# Designing a minibinder for a Comamonadaceae S24/S26 peptidase-domain protein

Our target is a Peptidase S24/S26A/S26B/S26C domain-containing protein from Comamonadaceae.

Target sequence: MVMIPTTVPVNRYTFALRVQGDSMEPRFTEGMLLIVEPELDPQPGDYVIVKNGSEETTFKQLIKDGADWYLKPLNPRYPIRALGKDTIVGVVRGVTEQFR

Starting binder: GAEEFRREAIELLEEAKNGLVVLDLPSKPSGDVEAVIGVNANDEEYREKILRFLRENPDASEEELEEGIIEIYKEFIKDYPNLAAFFESQFNR

In silico complex, binder last:
Amino acid sequence: MVMIPTTVPVNRYTFALRVQGDSMEPRFTEGMLLIVEPELDPQPGDYVIVKNGSEETTFKQLIKDGADWYLKPLNPRYPIRALGKDTIVGVVRGVTEQFR
Amino acid sequence: GAEEFRREAIELLEEAKNGLVVLDLPSKPSGDVEAVIGVNANDEEYREKILRFLRENPDASEEELEEGIIEIYKEFIKDYPNLAAFFESQFNR
Repeated sequence: MVMIPTTVPVNRYTFALRVQGDSMEPRFTEGMLLIVEPELDPQPGDYVIVKNGSEETTFKQLIKDGADWYLKPLNPRYPIRALGKDTIVGVVRGVTEQFR
Repeated sequence: GAEEFRREAIELLEEAKNGLVVLDLPSKPSGDVEAVIGVNANDEEYREKILRFLRENPDASEEELEEGIIEIYKEFIKDYPNLAAFFESQFNR
């Protein structure tokens, strides 16, 4: 249990998620806490939380190439994928670590 | 234990002035992330509901504290359907 002070505005629907896995390494490692804003419009380069049709939630970087949108893992071992019909749940506005 | 969790949560929520107090509750991981409950320190109504619940239940078990906090959180996010649906799947018990 932890208090996350933030220098960015938070609102009623701002929420936190804990990173699982290594697809966004080296910048984001397992156990880090993400501060997510669901009401911010995503822009290219933002880190986003995306829900696919299988109820899985992904955490990737949003990339625009021409008219097309892609989800890019920072870890090059993982593939870039098209955004397709997936829903962006929110934009990551911050990250923090809990060392214990 | 439950009393330590409750006391720490009250202290953090009373002292918080800006940001999120993260209540690290068990959830079902989904893909690249795991859900946690964040209490927005600037949302006075939500913050005070959590505080009142914690203060009024000094003998609650850890499970009772978790269930009560989740129910208050679900009520406050119900007006944001995408978020509500996401968290319902994460806190199934």

Nothing here has been measured in a binding experiment: the structures and the outcomes are all computed predictions.

## Strand 1 and its neighbours

The starting design is our first running best, and the first mutant carries V22I and Y80R. It would seem that this pair leaves predicted affinity for the target higher. Residue 22 sits in the binder's strand 1, where isoleucine keeps valine's backbone hydrogen bond with the target's Val2 and its packing on Val2 and Ile4. Residue 80 is in the loop before helix 4. Tyrosine there packs on the target's Tyr13, Pro38 and Glu39 and hydrogen-bonds to the backbone of Pro38; arginine keeps Tyr13 and forms a salt bridge with Glu39. One inference is that the larger isoleucine suits its greasy neighbours, but the two mutations come together, so neither earns the credit. Both are carried forward.

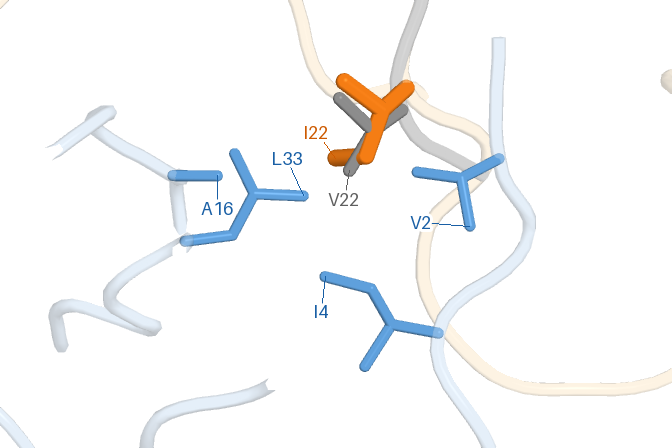
Close-up of V22I, with the old side chain gray, the new one orange, and target residues Val2, Ile4, Ala16 and Leu33 blue. Dashes in these pictures mark polar contacts in a single prediction; a bond that most other predictions lack is treated as absent in the text.

Next come L12N, in helix 1, and V36N, in the loop after strand 2. Introduced into the running best, they produce a predicted loss in binding to the target. Leu12 packs on the target's Met1 and Val2, while Asn12 keeps only Met1. Val36 packs on the target's Ala16; Asn36 swaps that for a backbone hydrogen bond with the same residue. Both mutations put a polar side chain where a hydrophobic one met hydrophobic neighbours, which probably costs more than the new hydrogen bond returns. The running best stays as it was.

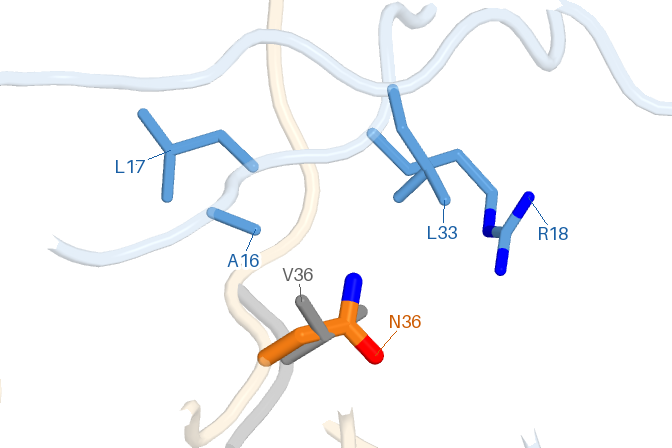
Close-up of V36N beside target residues Ala16, Leu17, Arg18 and Leu33.

## Around the target's Arg12 and Phe15

Now N40Q, in strand 3, together with F76H, in helix 3. If both are made, binding to the target is likely to be better, the model predicts. Asn40 packs on the target's Val10, and its side chain hydrogen-bonds to the backbone of Asn11. Gln40 still packs on Val10, adds Arg12, and hydrogen-bonds to the backbone of Arg12 and Thr14. Phe76 only packs, on Arg12 and Tyr13; His76 gives up Tyr13 but hydrogen-bonds to Arg12 through both its backbone and its side chain. A fair inference is that the longer, still polar glutamine reaches more of this loop. The pair is not separated, and both mutations join the running best.

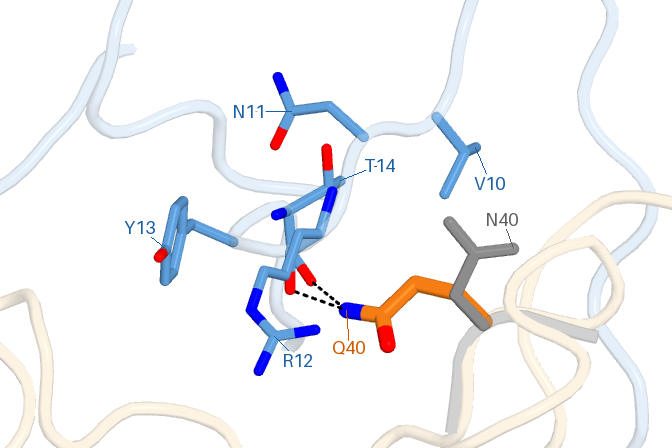
Close-up of N40Q beside target residues Val10, Asn11, Arg12, Tyr13 and Thr14.

The next mutant combines D79G, in the loop before helix 4, with F86L, in helix 4 itself. It would seem that the two leave predicted affinity for the target higher. Residue 79 has only a light contact with the target's Tyr13, before and after. Phe86 packs on the target's Phe15, Leu17 and Thr57; Leu86 keeps Phe15 and Thr57 and trades Leu17 for Val89. Perhaps a smaller, non-aromatic hydrophobic side chain fits better here, though D79G may contribute too. Both are kept.

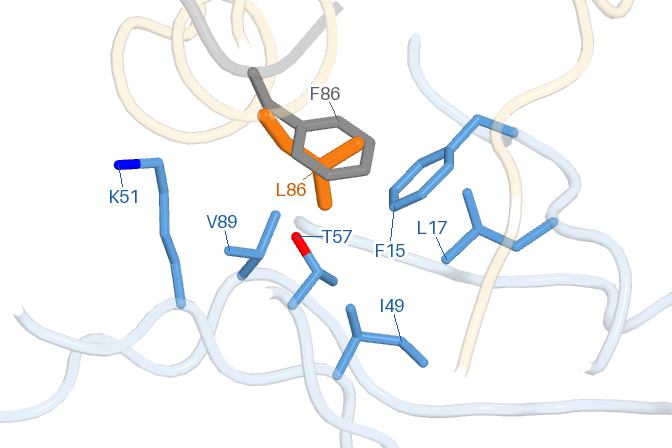
Close-up of F86L beside target residues Phe15, Leu17, Ile49, Lys51, Thr57 and Val89.

Then N18S, in the loop after helix 1, and A35F, in strand 2. Introduced into the running best, they produce no clear net change in predicted binding to the target. Asn18 brushes the target's Met3, Ile4, Pro5 and Thr6; Ser18 brushes only Met3 and Ile4. Ala35 lightly touches the target's Leu17, whereas Phe35 packs on both Leu17 and Phe15. On paper that is extra hydrophobic contact, and the contacts don't explain why it brings no predicted benefit. Neither mutation is carried forward.

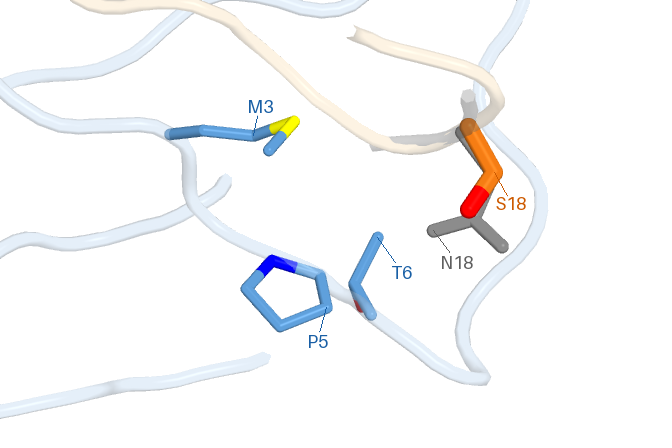
Close-up of N18S beside target residues Met3, Pro5 and Thr6.

## The Asp32 loop and the central strands

Here is D32S, in the loop before strand 2, with Y73M, in helix 3. If both are made, binding to the target is likely to be poorer, by prediction. Asp32 is busy: backbone hydrogen bonds with the target's Gln20 and Thr57, side-chain hydrogen bonds to Ser23 and the backbone of Phe59, packing on Thr58 and Phe59, and a salt bridge with Lys60. Ser32 keeps the backbone bonds, Thr58 and the bond to Phe59's backbone, but loses the rest. Met73 loses a faint contact with the target's Phe15. The likeliest reason is the missing negative charge opposite Lys60. The running best is unchanged.

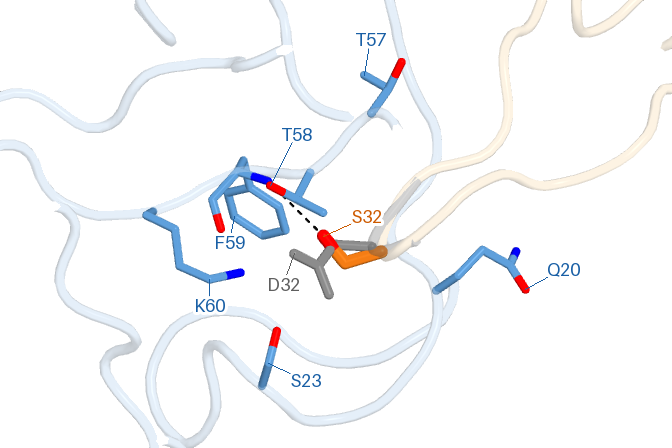
Close-up of D32S beside target residues Gln20, Ser23, Thr57, Thr58, Phe59 and Lys60.

Next, L20N in strand 1 and V33I in strand 2. It would seem that this pair leaves predicted affinity for the target much lower. Asn20 keeps leucine's backbone hydrogen bond with the target's Ile4 but loses the packing on Ile35. Ile33 packs on the target's Leu17 and Thr57 just as valine does. Binder residues Leu12, Asp24 and Gln40 also each lose a contact with the target. A polar side chain at a hydrophobic spot is the natural suspect, though the two mutations are not tested apart. Neither is kept.

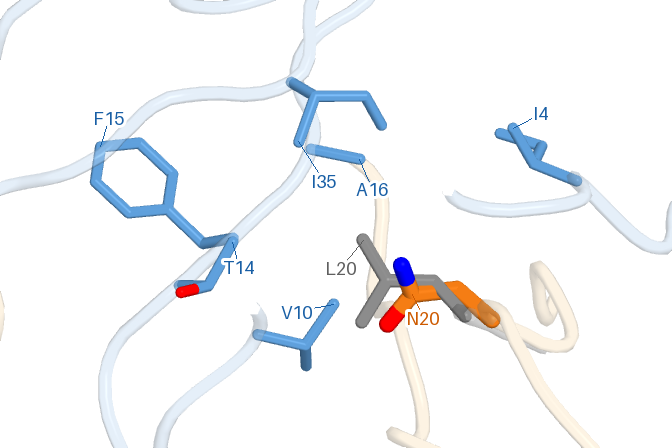
Close-up of L20N beside target residues Ile4, Val10, Thr14, Phe15, Ala16 and Ile35.

The neighbouring mutant has V33G and E34M, both in strand 2. Introduced into the running best, they produce a predicted loss in binding to the target. Val33 packs on the target's Leu17 and Thr57; Gly33 only grazes that surface. Residue 34 holds its backbone hydrogen bond with the target's Arg18 whether it is glutamate or methionine. Glycine has no side chain to pack with, which probably accounts for some of the loss. The running best stands.

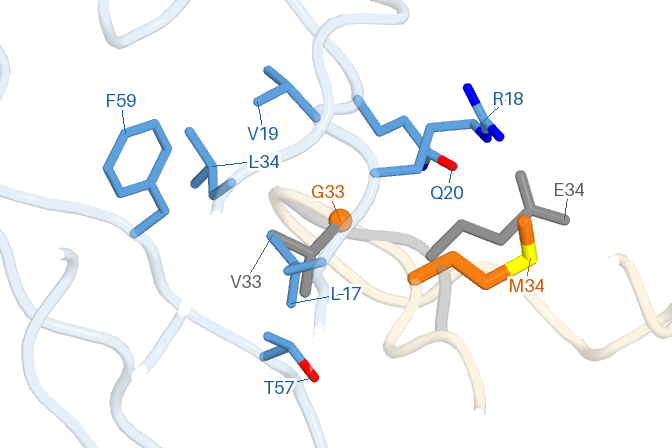
Close-up of V33G and E34M beside target residues Leu17, Arg18, Val19, Gln20, Leu34, Thr57 and Phe59.

Now A35N, in strand 2, with L86Y, in helix 4. If both are made, binding to the target is likely to be far poorer, the model predicts. Asn35 touches the target's Leu17 as lightly as alanine does. Tyr86 keeps Thr57 and Val89, adds packing on Lys51 and a hydrogen bond to Thr57, but loses Phe15. So a new hydrogen bond does not rescue this mutant. Tyrosine is larger and more polar than leucine, and that may suit this hydrophobic site badly. Both mutations are dropped.

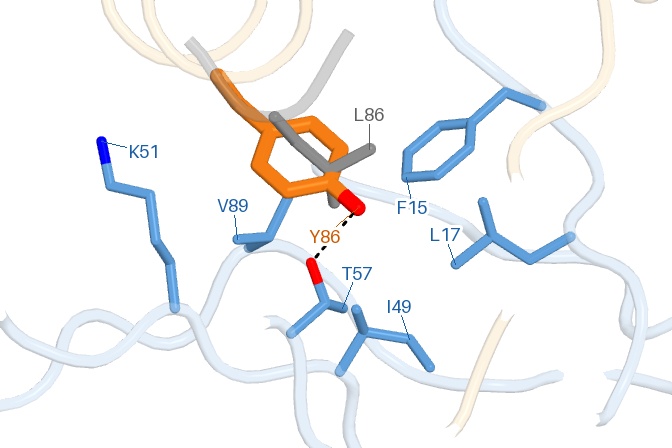
Close-up of L86Y beside target residues Phe15, Leu17, Ile49, Lys51, Thr57 and Val89.

Back in the loop before strand 2, we have S30T and D32L. It would seem that together they leave predicted affinity for the target far lower. In the running best, Ser30's side chain hydrogen-bonds to the backbone of the target's Glu55 and Thr57, next to the dense set of contacts from Asp32. For this mutant the model cannot place the binder reliably, so there are no new contacts to compare. We can only infer that leucine, with no charge, cannot replace aspartate's salt bridge with Lys60. The running best remains.

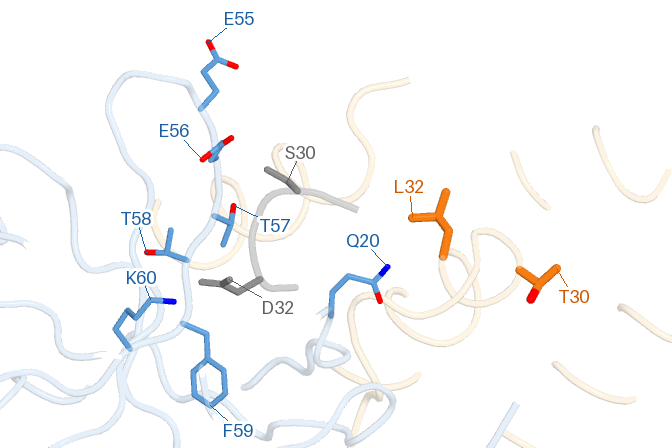
Close-up of D32L and S30T, laid onto the earlier design's pose, beside target residues Gln20, Glu55, Glu56, Thr57, Thr58, Phe59 and Lys60.

## The target's Arg12, Tyr13 and Pro38

This mutant has Q40N, in strand 3, and H76F, in helix 3. Introduced into the running best, they produce a predicted loss in binding to the target. Gln40 packs on the target's Val10 and Arg12, and its side chain hydrogen-bonds to the backbone of Asn11, Arg12 and Thr14. Asn40 keeps only Val10 and Asn11. Phe76 packs on Arg12 and Tyr13 but has neither of histidine's hydrogen bonds to Arg12. The shorter asparagine plausibly reaches less of the loop, though H76F may matter as much. Neither is carried forward.

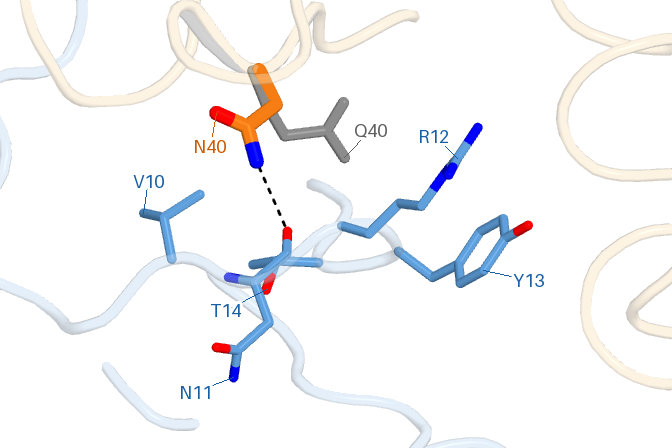
Close-up of Q40N beside target residues Val10, Asn11, Arg12, Tyr13 and Thr14.

Next, E34Q in strand 2 and R80N in the loop before helix 4. If both are made, binding to the target is likely to be comparable, by prediction. Gln34 keeps glutamate's backbone hydrogen bond with the target's Arg18. Arg80 by now packs on the target's Tyr13 and hydrogen-bonds to the backbone of Pro38; Asn80 keeps the first and loses the second. That lost bond seems to cost little, unless E34Q offsets it. The running best does not change.

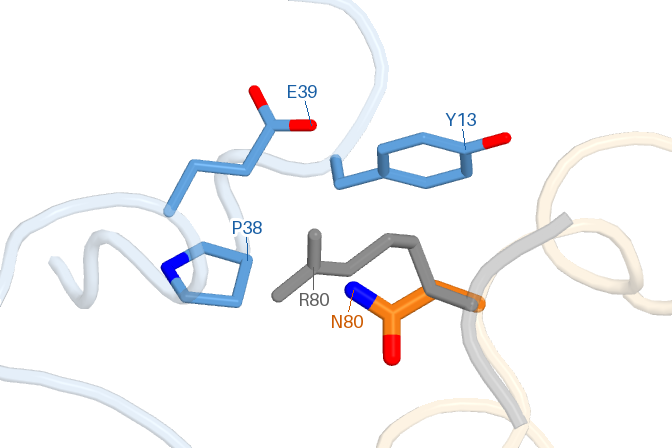
Close-up of R80N beside target residues Tyr13, Pro38 and Glu39.

## The target's Met1 and the Asp32 loop

Now F5L, in helix 1, with L23N, in strand 1. It would seem that this pair leaves predicted affinity for the target much lower. Phe5 packs on the target's Met1, while Leu5 has no lasting contact. Asn23 still packs on Met1, as leucine does. Nearby, Glu8 loses its packing on Met1, and Asp24's side chain loses its hydrogen bond to Met1's backbone. Both mutations probably weaken the hydrophobic surroundings of Met1, one by size and one by polarity. Neither is kept.

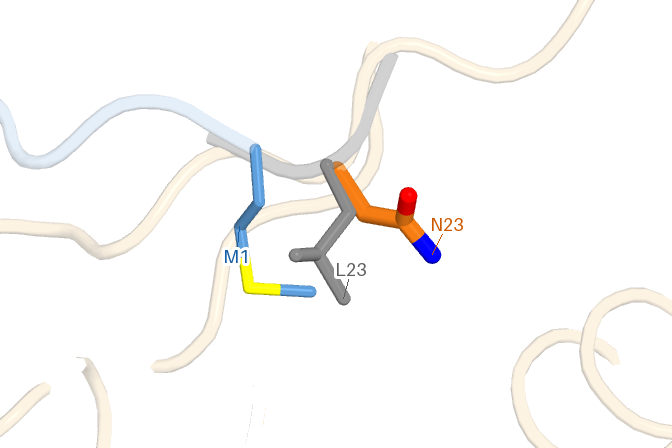
Close-up of L23N beside the target's Met1.

K17A, in the loop after helix 1, comes with D32Y, in the loop before strand 2. Introduced into the running best, they produce a large predicted loss in binding to the target. Residue 17 only skims the target's Met3, as lysine or as alanine. Tyr32 keeps the backbone bonds with Gln20 and Thr57 and the packing on Thr58, but loses Ser23, Phe59 and the salt bridge with Lys60. Once more, the missing negative charge is the plainest inference. The running best holds.

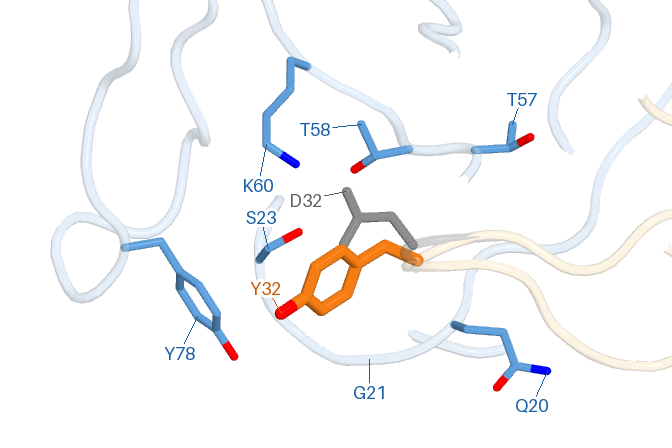
Close-up of D32Y beside target residues Gln20, Gly21, Ser23, Thr57, Thr58, Lys60 and Tyr78.

## Helices 3 and 4 and nearby loops

The next mutant pairs H76F, in helix 3, with R80N, in the loop that follows. If both are made, binding to the target is likely to be poorer, the model predicts. Phe76 still packs on the target's Arg12 but loses both hydrogen bonds to it. Asn80 keeps Tyr13 and again loses the bond to Pro38's backbone. Since R80N also sits in the mutant that came out level, suspicion leans towards H76F, whose side chain cannot hydrogen-bond. That is a hint, not proof. Both are set aside.

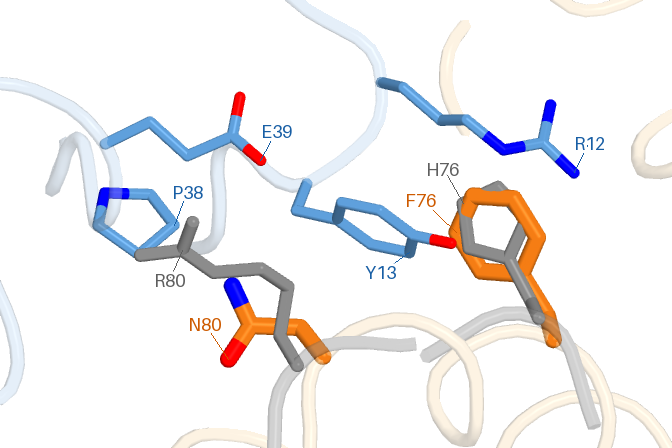
Close-up of R80N and H76F beside target residues Arg12, Tyr13, Pro38 and Glu39.

Then A16S, in the loop after helix 1, and L83N, in helix 4. It would seem that the two leave predicted affinity for the target much lower. Ala16 packs on the target's Met3; Ser16 merely grazes it. Leu83 packs on the target's Tyr13 and Phe15. Asn83 keeps Phe15, adds Pro38, and hydrogen-bonds to the backbone of Tyr13. Even so, both changes bring polarity to hydrophobic contacts, which may be the cause. The running best is unchanged.

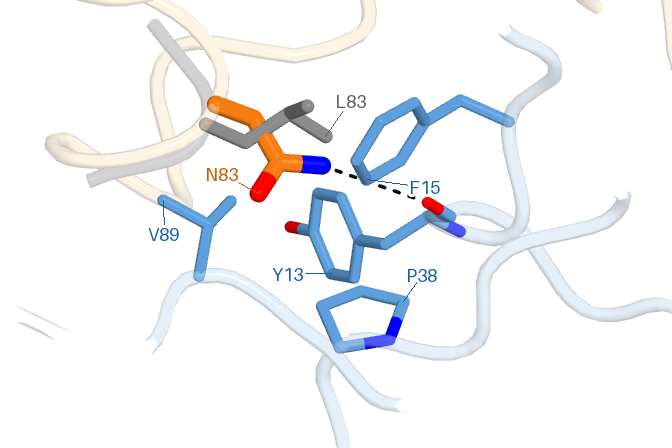
Close-up of L83N beside target residues Tyr13, Phe15, Pro38 and Val89.

Here is D32E, in the loop before strand 2, with E75P, in helix 3. Introduced into the running best, they produce a predicted loss in binding to the target. Glu32 keeps nearly everything, including the salt bridge with Lys60, and loses only the packing on Phe59. Residue 75 lightly touches the target's Arg12 before and after. The contacts explain little of this result; proline's poor fit within a helix may contribute. Neither mutation is kept.

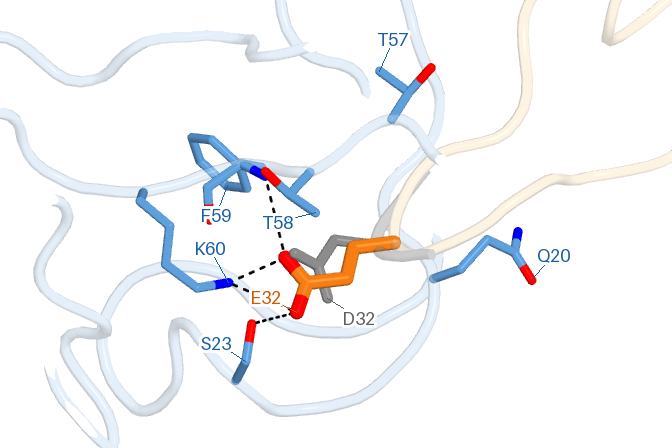
Close-up of D32E beside target residues Gln20, Ser23, Thr57, Thr58, Phe59 and Lys60.

Next, H76Q in helix 3 and R80F in the loop before helix 4. If both are made, binding to the target is likely to be poorer, by prediction. Gln76 is polar, yet it only skims the target's Arg12 and Tyr13, without histidine's hydrogen bonds. Phe80 packs on Tyr13 and Pro38 but loses arginine's hydrogen bond to Pro38's backbone. The lost bonds at Arg12 may matter most, though the pair leaves that open. The running best stays.

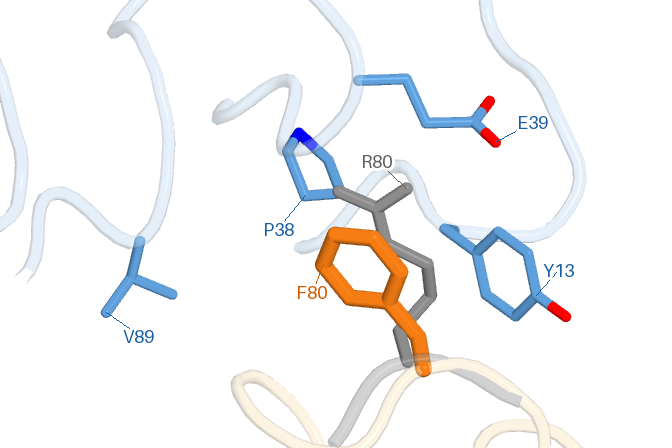
Close-up of R80F beside target residues Tyr13, Pro38, Glu39 and Val89.

That running best is the overall best: the starting design plus V22I, Y80R, N40Q, F76H, D79G and F86L, with predicted binding far better than at the start.

Final binder: GAEEFRREAIELLEEAKNGLVILDLPSKPSGDVEAVIGVQANDEEYREKILRFLRENPDASEEELEEGIIEIYKEHIKGRPNLAALFESQFNR

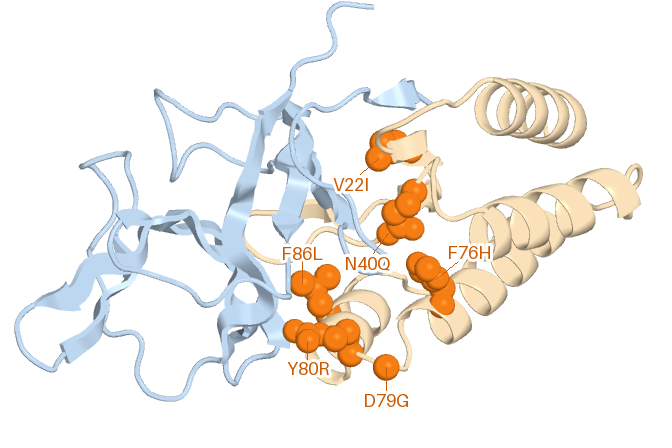
The whole final complex, with the target pale blue, the binder pale orange, and the side chains that differ from the start shown as orange spheres.

## What this target wants from a binder

The predictions favor a hydrophobic face against the target's Met1 to Ile4 and its Phe15, Leu17 and Ile35. On the binder, positions 5, 12, 20, 22, 23, 33, 36, 83 and 86 carry it. Keep them hydrophobic, with isoleucine at 22 and leucine at 86, and avoid asparagine at 12, 20, 23, 36 and 83, glycine at 33 and tyrosine at 86. Each of those warnings comes from a paired mutant, so each is a lean rather than a law.

Position 32 is the clearest case. Serine, leucine, tyrosine and even glutamate all come with predicted losses, each alongside a different partner. Aspartate, facing the target's Lys60, is the side chain to keep.

Against the target's Arg12 loop, the predictions favor glutamine at 40 and histidine at 76, both polar and hydrogen-bonding; asparagine at 40, and phenylalanine or glutamine at 76, appear only in weaker mutants. Position 80 looks more forgiving: arginine serves well, and asparagine once comes out level.

Finally, count contacts with caution. Several mutants gain a hydrogen bond or some packing and are still predicted to bind less well. What the predictions reward is the right kind of side chain in each place: hydrophobic against hydrophobic, and negative charge against Lys60.